Replacements in a minibinder against a bacterial DUF2695 domain-containing protein

The target is a bacterial DUF2695 domain-containing protein: MVPATRNSQSDTSHDRRPPIPLSSLGDIFDHLDRTSMTGYECDHTFALTSTFLQKNNLPVEATLEWLGENGAGCDCEVIFNVCPEWEDAVGYTPPDEDDA

The starting minibinder is: SMSFEEQVREALNILRRAIELGLGMEDYYEELERRYRSGEISNKDDLADFVREVHHSLWGRSKEAYKIFRRFRELLREILN

Predicted complex (target, then binder):
């Protein structure tokens, strides 16, 4: 027995809603962008993202899993693989380097 | 919307600006030209893969690198559109 899939529109990786509010996703993007300006080397982990999620009492493991499904394996990939696909839905605009 | 050739030219322009800012991106500029002329980069998907390589080298460096990183993010959006 195989359950039927109910994909009525698009069946892409960003069809699934994140397990956090869209505003929180935008806050993650903002945190990562602002940190990237300060000389932070990515260690190819989710160190910044997971710390943000923990600090804000957001589901860590589920969110990191969702990010992985959307093409991110580390903090920098959240910005260059996830953010371009989701920024319109979130209403996110990257900070101007002069405003940081 | 931008053609593939216009997107390659824009990527080269962004890399030229990065070089002017002292970000040490000469190798990426030369490599993009080489791959484009050899046919290794011959369509938008090939170019998107190259832009992703550049993103890895720019993230987390400085405000100047962020400026270049931001321009490449916009170009990648255009390519994937």
């Amino acid at each position: 027995m195989v359950p039927a899939t109910r994909n009525s529109q698009s069946d892409t990786s960003h069809d699934r809603r994140p397990p956090i509010p869209l505003s929180s996703l935008g806050d993650i993007f903002d945190h990562l962008d602002r940190t990237s300006m300060t000389g932070y080397e990515c260690d190819h982990t989710f160190a910044l993202t997971s710390t943000f999620l923990q600090k804000n009492n957001l589901p860590v493991e589920a969110t990191l899993e969702w990010l992985g499904e959307n093409g991110a394996g580390c903090d920098c990939e959240v910005i260059f693989n996830v953010c371009p696909e989701w920024e319109d839905a979130v209403g996110y605009t990257p900070p101007d380097e002069d405003d940081a | 919307s931008m053609s593939f050739e216009e997107q390659v030219r824009e990527a080269l322009n962004i890399l030229r600006r990065a070089i002017e800012l002292g970000l040490g991106m000469e190798d990426y500029y030369e490599e993009l030209e080489r791959r484009y002329r050899s046919g290794e980069i011959s369509n938008k998907d090939d170019l998107a893969d190259f832009v992703r390589e550049v993103h890895h080298s720019l993230w987390g460096r400085s405000k100047e690198a962020y400026k270049i990183f931001r321009r490449f993010r916009e170009l990648l959006r255009e390519i994937l559109n």

Every structure and binding outcome here is computed rather than measured.

Q: What does the binder replacement H55L do to the interaction with the target?

A: It is predicted to tighten it. In the binder's third helix, His55 and Leu55 both rest against target Phe80, but nonpolar leucine probably suits that ring better. Binder Arg52 also gains contact with it. This candidate becomes the working design.

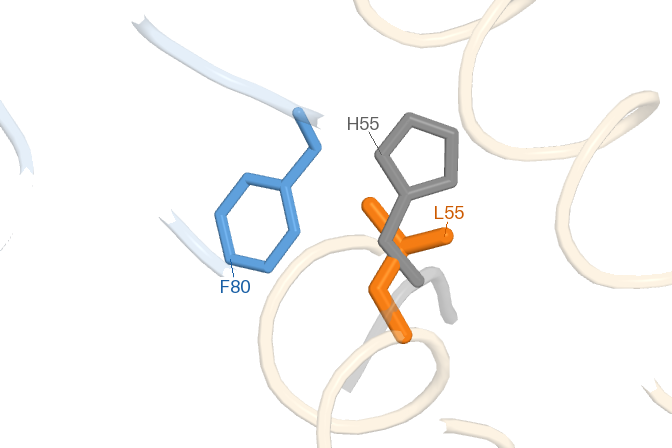
H55L beside target Phe80, with the old side chain in gray, the new one in orange and target residues in blue. Dashes in these pictures mark polar contacts in a single prediction; the text goes by what most predictions agree on, which may be fewer bonds.

Q: If W59F goes into the binder, is the complex more or less stable?

A: Less stable, by prediction. The binder's loop residue Trp59 touches target Leu32, Ser36, Cys42, Cys76 and Ile79. Phenylalanine picks up target Asp75 but loses Leu32 and Ile79, suggesting that a smaller ring cannot span the site. Trp59 stays.

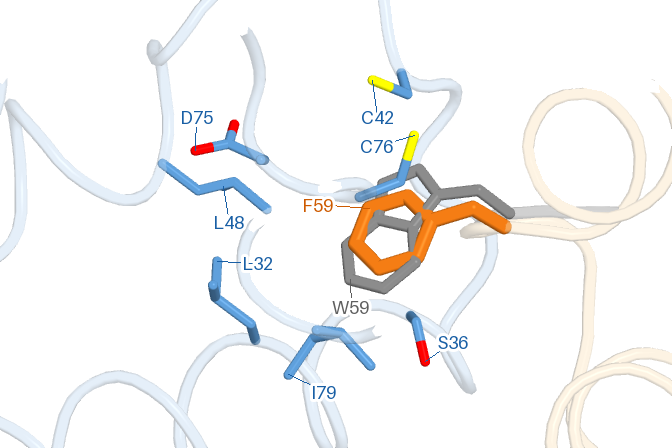
W59F among target Leu32, Ser36, Cys42, Cys76 and Ile79.

Q: Y66R: good idea or bad idea for binding?

A: Bad idea here; predicted binding drops sharply. Tyr66, in the binder's fourth helix, lies against target Asp33, Met37 and Glu97. The arginine candidate has no reliable bound arrangement, so there are no new contacts to explain the drop. It is set aside.

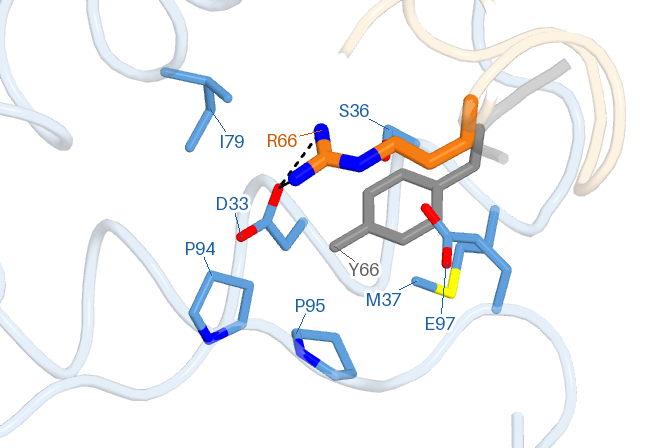
Y66R near target Asp33, Met37, Pro95 and Glu97.

Q: Is binding preserved in the candidate carrying S62V and R70K?

A: No, it is predicted to be greatly reduced. Binder Ser62, in the loop, only grazes target Ser36, Met37 and Gly39. Binder Arg70, in the fourth helix, hydrogen-bonds to the target's Pro95 backbone and forms a salt bridge with its Glu97. The candidate cannot be placed with confidence, and neither replacement can be blamed alone. Both are dropped.

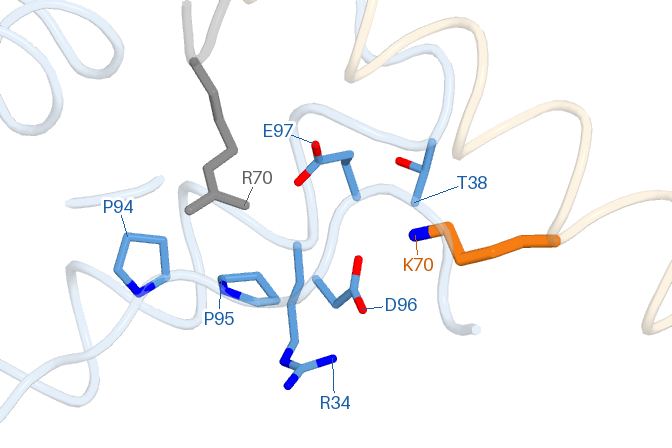
R70K, laid onto the earlier design's pose, near target Pro95 and Glu97.

Q: Should the H56L candidate be considered a downgrade from the working design?

A: Yes, a predicted downgrade. His56, in the binder's third helix, hydrogen-bonds to target His44 and Glu77 and also touches Cys76 and Phe80. Leucine keeps contact only with His44 and Phe80, and its side chain cannot hydrogen-bond, which likely explains the loss. His56 stays.

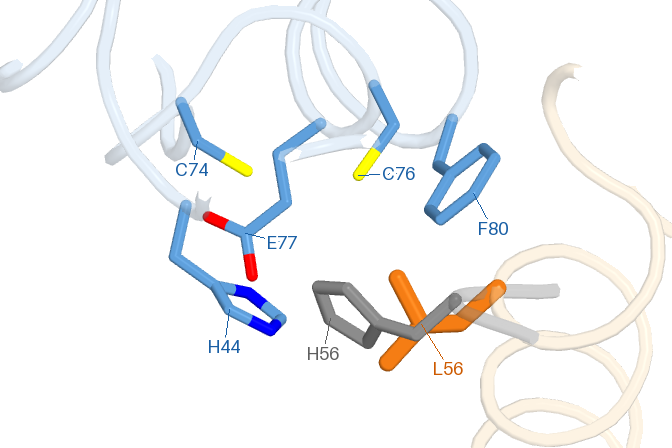
H56L among target His44, Cys76, Glu77 and Phe80.

Q: What is the outcome of L55I with R70M for complex formation?

A: Complex formation is predicted to be disfavored. Binder Ile55 still meets target Phe80, but uncharged Met70 merely brushes target Pro95, giving up arginine's backbone hydrogen bond there and its salt bridge to Glu97. Binder His56 also loses its bond to target Glu77. Either replacement could contribute, and neither is kept.

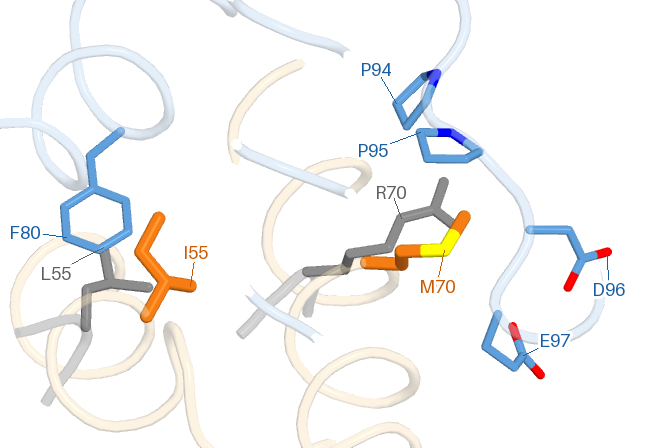
L55I and R70M with target Phe80, Pro95 and Glu97.

Q: What does R73K do to the interaction?

A: It tightens the modelled interaction. Arg73, in the binder's fourth helix, forms a salt bridge with target Asp33 and touches Ile79 and Pro94. Lysine instead lies along target Ile79, Phe80 and Pro84, while binder Arg77 gains a hydrogen bond to the Pro84 backbone. These gains may outweigh the lost salt bridge. R73K joins the working design.

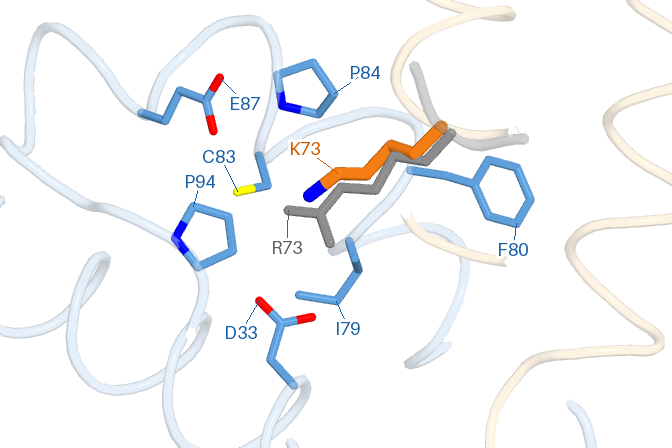
R73K among target Asp33, Ile79, Phe80, Pro84 and Pro94.

Q: If K73F goes in, is the complex more or less stable?

A: It is computed to be far less stable. Binder Phe73 keeps lysine's partners and adds target Cys83. Elsewhere, however, hydrogen bonds vanish from binder His56 to target Glu77 and from binder Tyr66 to the target's Pro95 backbone. The rigid ring may shift the wider interface. Lys73 stays.

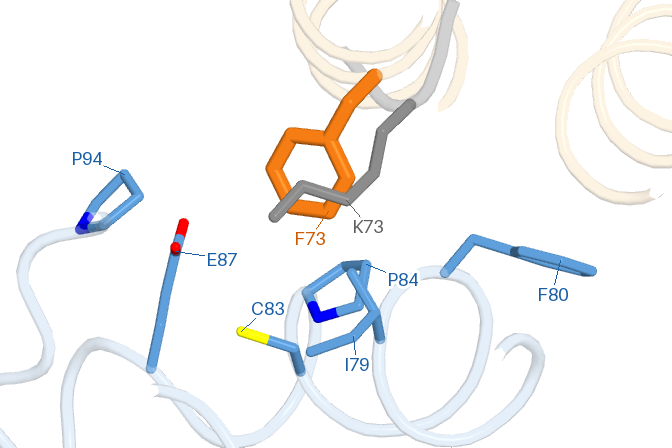
K73F against target Ile79, Phe80, Cys83 and Pro84.

Q: L55I by itself: good idea or bad idea?

A: Bad idea; predicted binding drops. Isoleucine still touches target Phe80, and binder Trp59 gains contacts, but binder Arg52 loses Phe80 and binder His56 loses its packing against target His44 and Cys76. Branching close to the backbone may unsettle these neighbors in the helix. Leu55 stays.

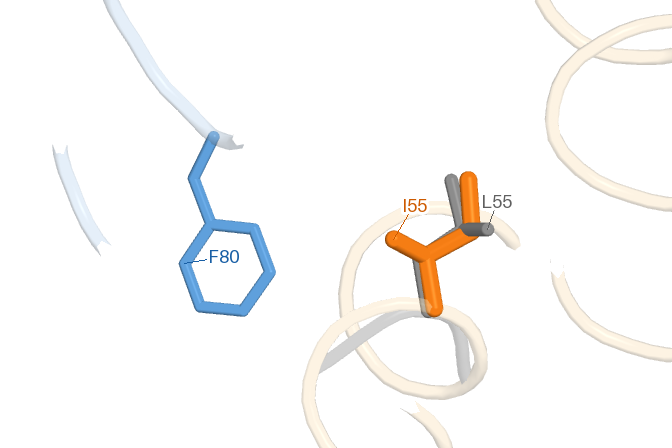
L55I beside target Phe80, with the old binder laid onto the new pose.

Q: Is binding preserved in the W59L candidate?

A: No, it is expected to fall steeply. Binder Trp59 now nestles among target Leu32, Ser36, Tyr40, Cys42, Leu48, Asp75 and Cys76. With leucine, no dependable pose emerges. Taken with the phenylalanine result, this suggests that the site needs a broad ring as well as hydrophobicity. Trp59 stays.

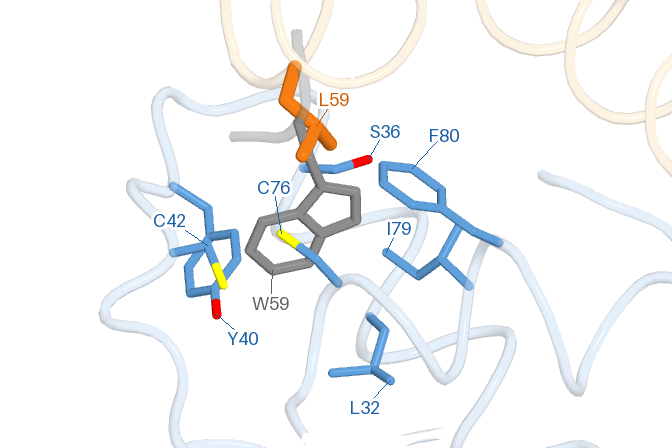
W59L among target Leu32, Ser36, Tyr40, Cys42 and Cys76.

Q: Should Q7L with K73R count as a downgrade from the working design?

A: Yes, a large predicted downgrade. Position 7, in the binder's first helix, has no lasting target contact before or after. Binder Arg73 touches target Ile79, Phe80 and Pro84 as lysine does, but binder Arg77 loses its bond to the Pro84 backbone. This fits the earlier preference for lysine, although Q7L may also matter. Both are dropped.

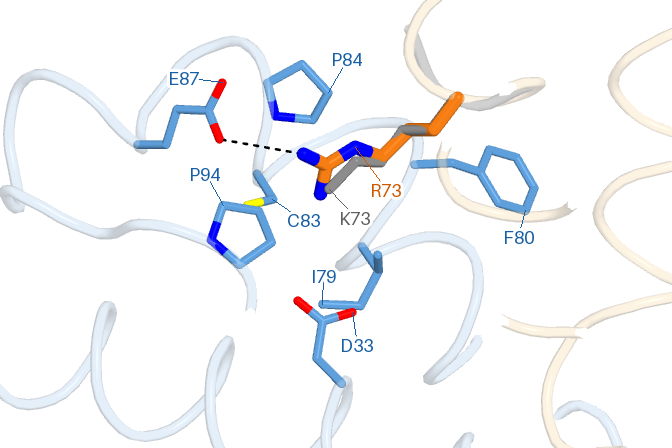
K73R near target Ile79, Phe80 and Pro84.

Q: How does R52F affect complex formation?

A: It is predicted to disfavor it. Arg52 and Phe52, in the binder's third helix, both lean on target Phe80. Binder His56 loses its packing against target His44, but the contacts otherwise explain little. Arg52 stays.

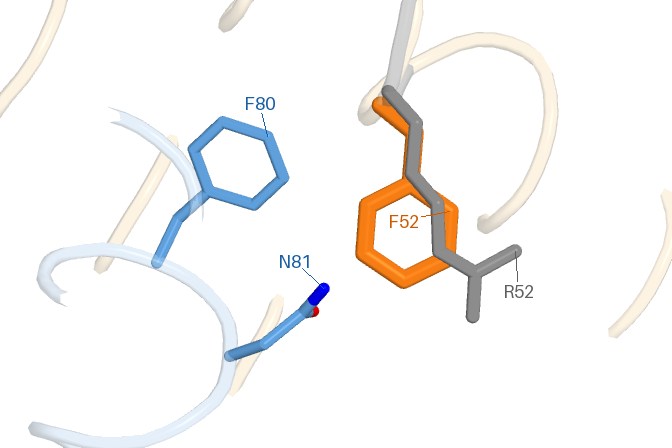
R52F beside target Phe80 and Asn81.

Q: What does S62I do to the interaction?

A: It greatly loosens it in the prediction. Binder Ser62 only skims target Ser36 and Met37, yet the isoleucine candidate finds no convincing placement. The loop may need a small or polar residue, which would also fit the earlier candidate containing valine. Ser62 stays.

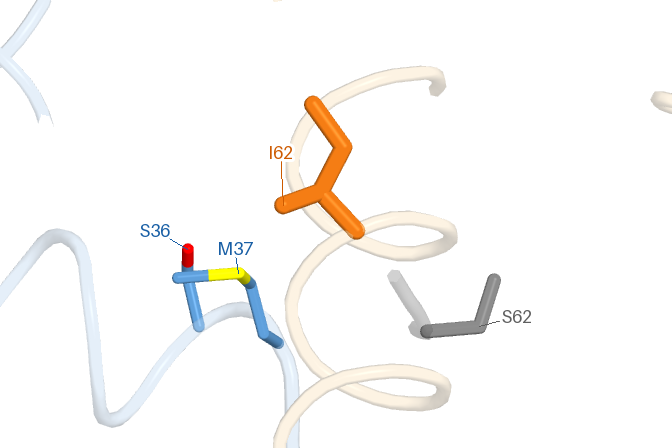
S62I, laid onto the earlier design's pose, near target Ser36 and Met37.

Q: If Y66R and R77Y go in together, is the complex more or less stable?

A: More stable, by prediction. Binder Arg66 keeps tyrosine's contacts with target Asp33, Met37 and Pro95, including the backbone hydrogen bond, and adds salt bridges to Asp33 and Glu97. Further along the fourth helix, binder Tyr77 still rests on target Pro84 but gives up arginine's hydrogen bond there and its salt bridge to target Glu87.

A positive charge plausibly suits the acidic pair near position 66. Yet Y66R alone fares very poorly in the earlier design, with arginines at binder positions 73 and 77, so context appears to matter and neither replacement earns sole credit. Both enter the working design.

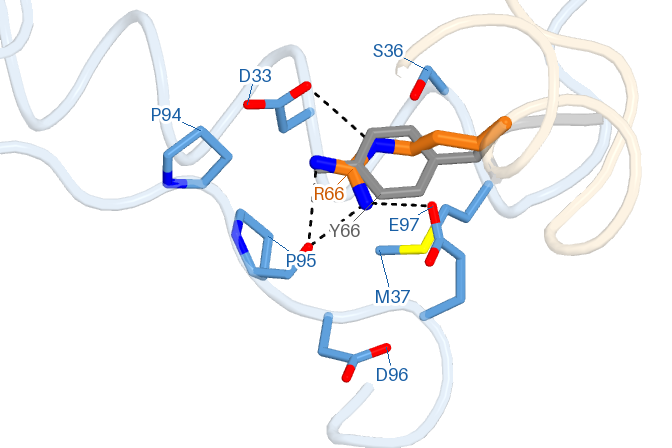
Y66R among target Asp33, Met37, Pro95 and Glu97.

Q: L76T: good idea or bad idea?

A: Bad idea; predicted affinity falls sharply. Leu76, in the binder's fourth helix, presses against target Phe80. The candidate's pose is uncertain, but shorter, polar threonine probably covers that ring poorly and is less suited to a helix. Leu76 stays.

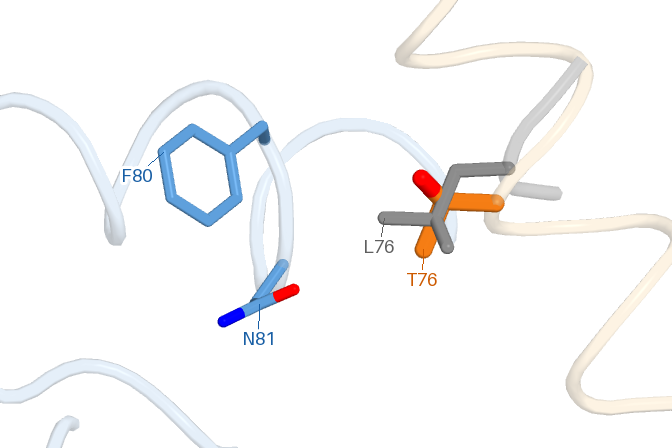
L76T beside target Phe80 and Asn81.

Q: Is binding preserved when W59L is made in the current working design?

A: No, predicted binding is again greatly reduced. Binder Trp59 holds the same pocket, including target Leu32, Tyr40, Leu48 and Cys76, and leucine again yields no trustworthy pose. The new salt bridges apparently cannot compensate for the missing ring. Trp59 stays.

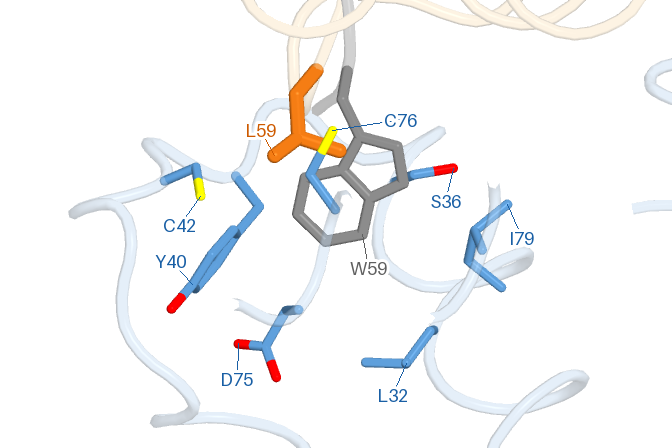
W59L, laid onto the earlier design's pose, among target Leu32, Tyr40, Cys42 and Cys76.

The best design overall carries H55L, Y66R, R73K and R77Y, has a confidently modelled interface, and is predicted to bind far better than the start: SMSFEEQVREALNILRRAIELGLGMEDYYEELERRYRSGEISNKDDLADFVREVLHSLWGRSKEARKIFRRFKELLYEILN

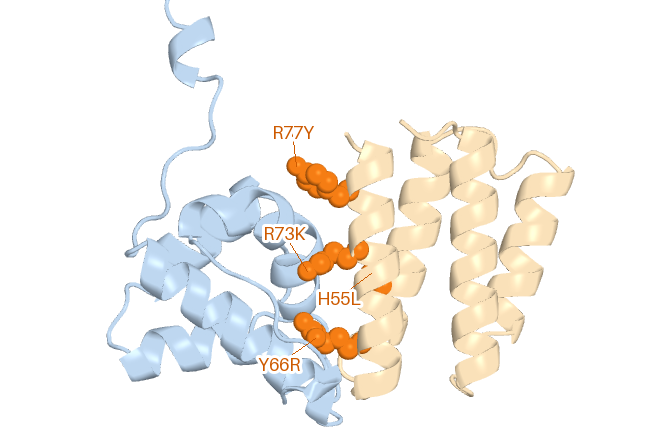
The whole final complex, with the target pale blue, the binder pale orange and the side chains that differ from the start as orange spheres.

The predictions favor a binder with Trp59 filling the pocket around target Leu32, Tyr40 and Cys76, and His56 hydrogen-bonding to target Glu77. They favor surrounding target Phe80 with binder Leu55, Phe69 and Leu76 and the long, flexible side chains of Arg52 and Lys73. The target's acidic Asp33 and Glu97 are met by positive charge from binder Arg66 and, for Glu97, Arg70, although Arg66 is favored only in the design that also has Lys73 and Tyr77 against target Pro84.

Within the binder, the predictions argue against shrinking Trp59, making position 56 nonpolar, placing side chains that branch near the backbone at 55, 62 or 76, and putting phenylalanine at 52 or 73.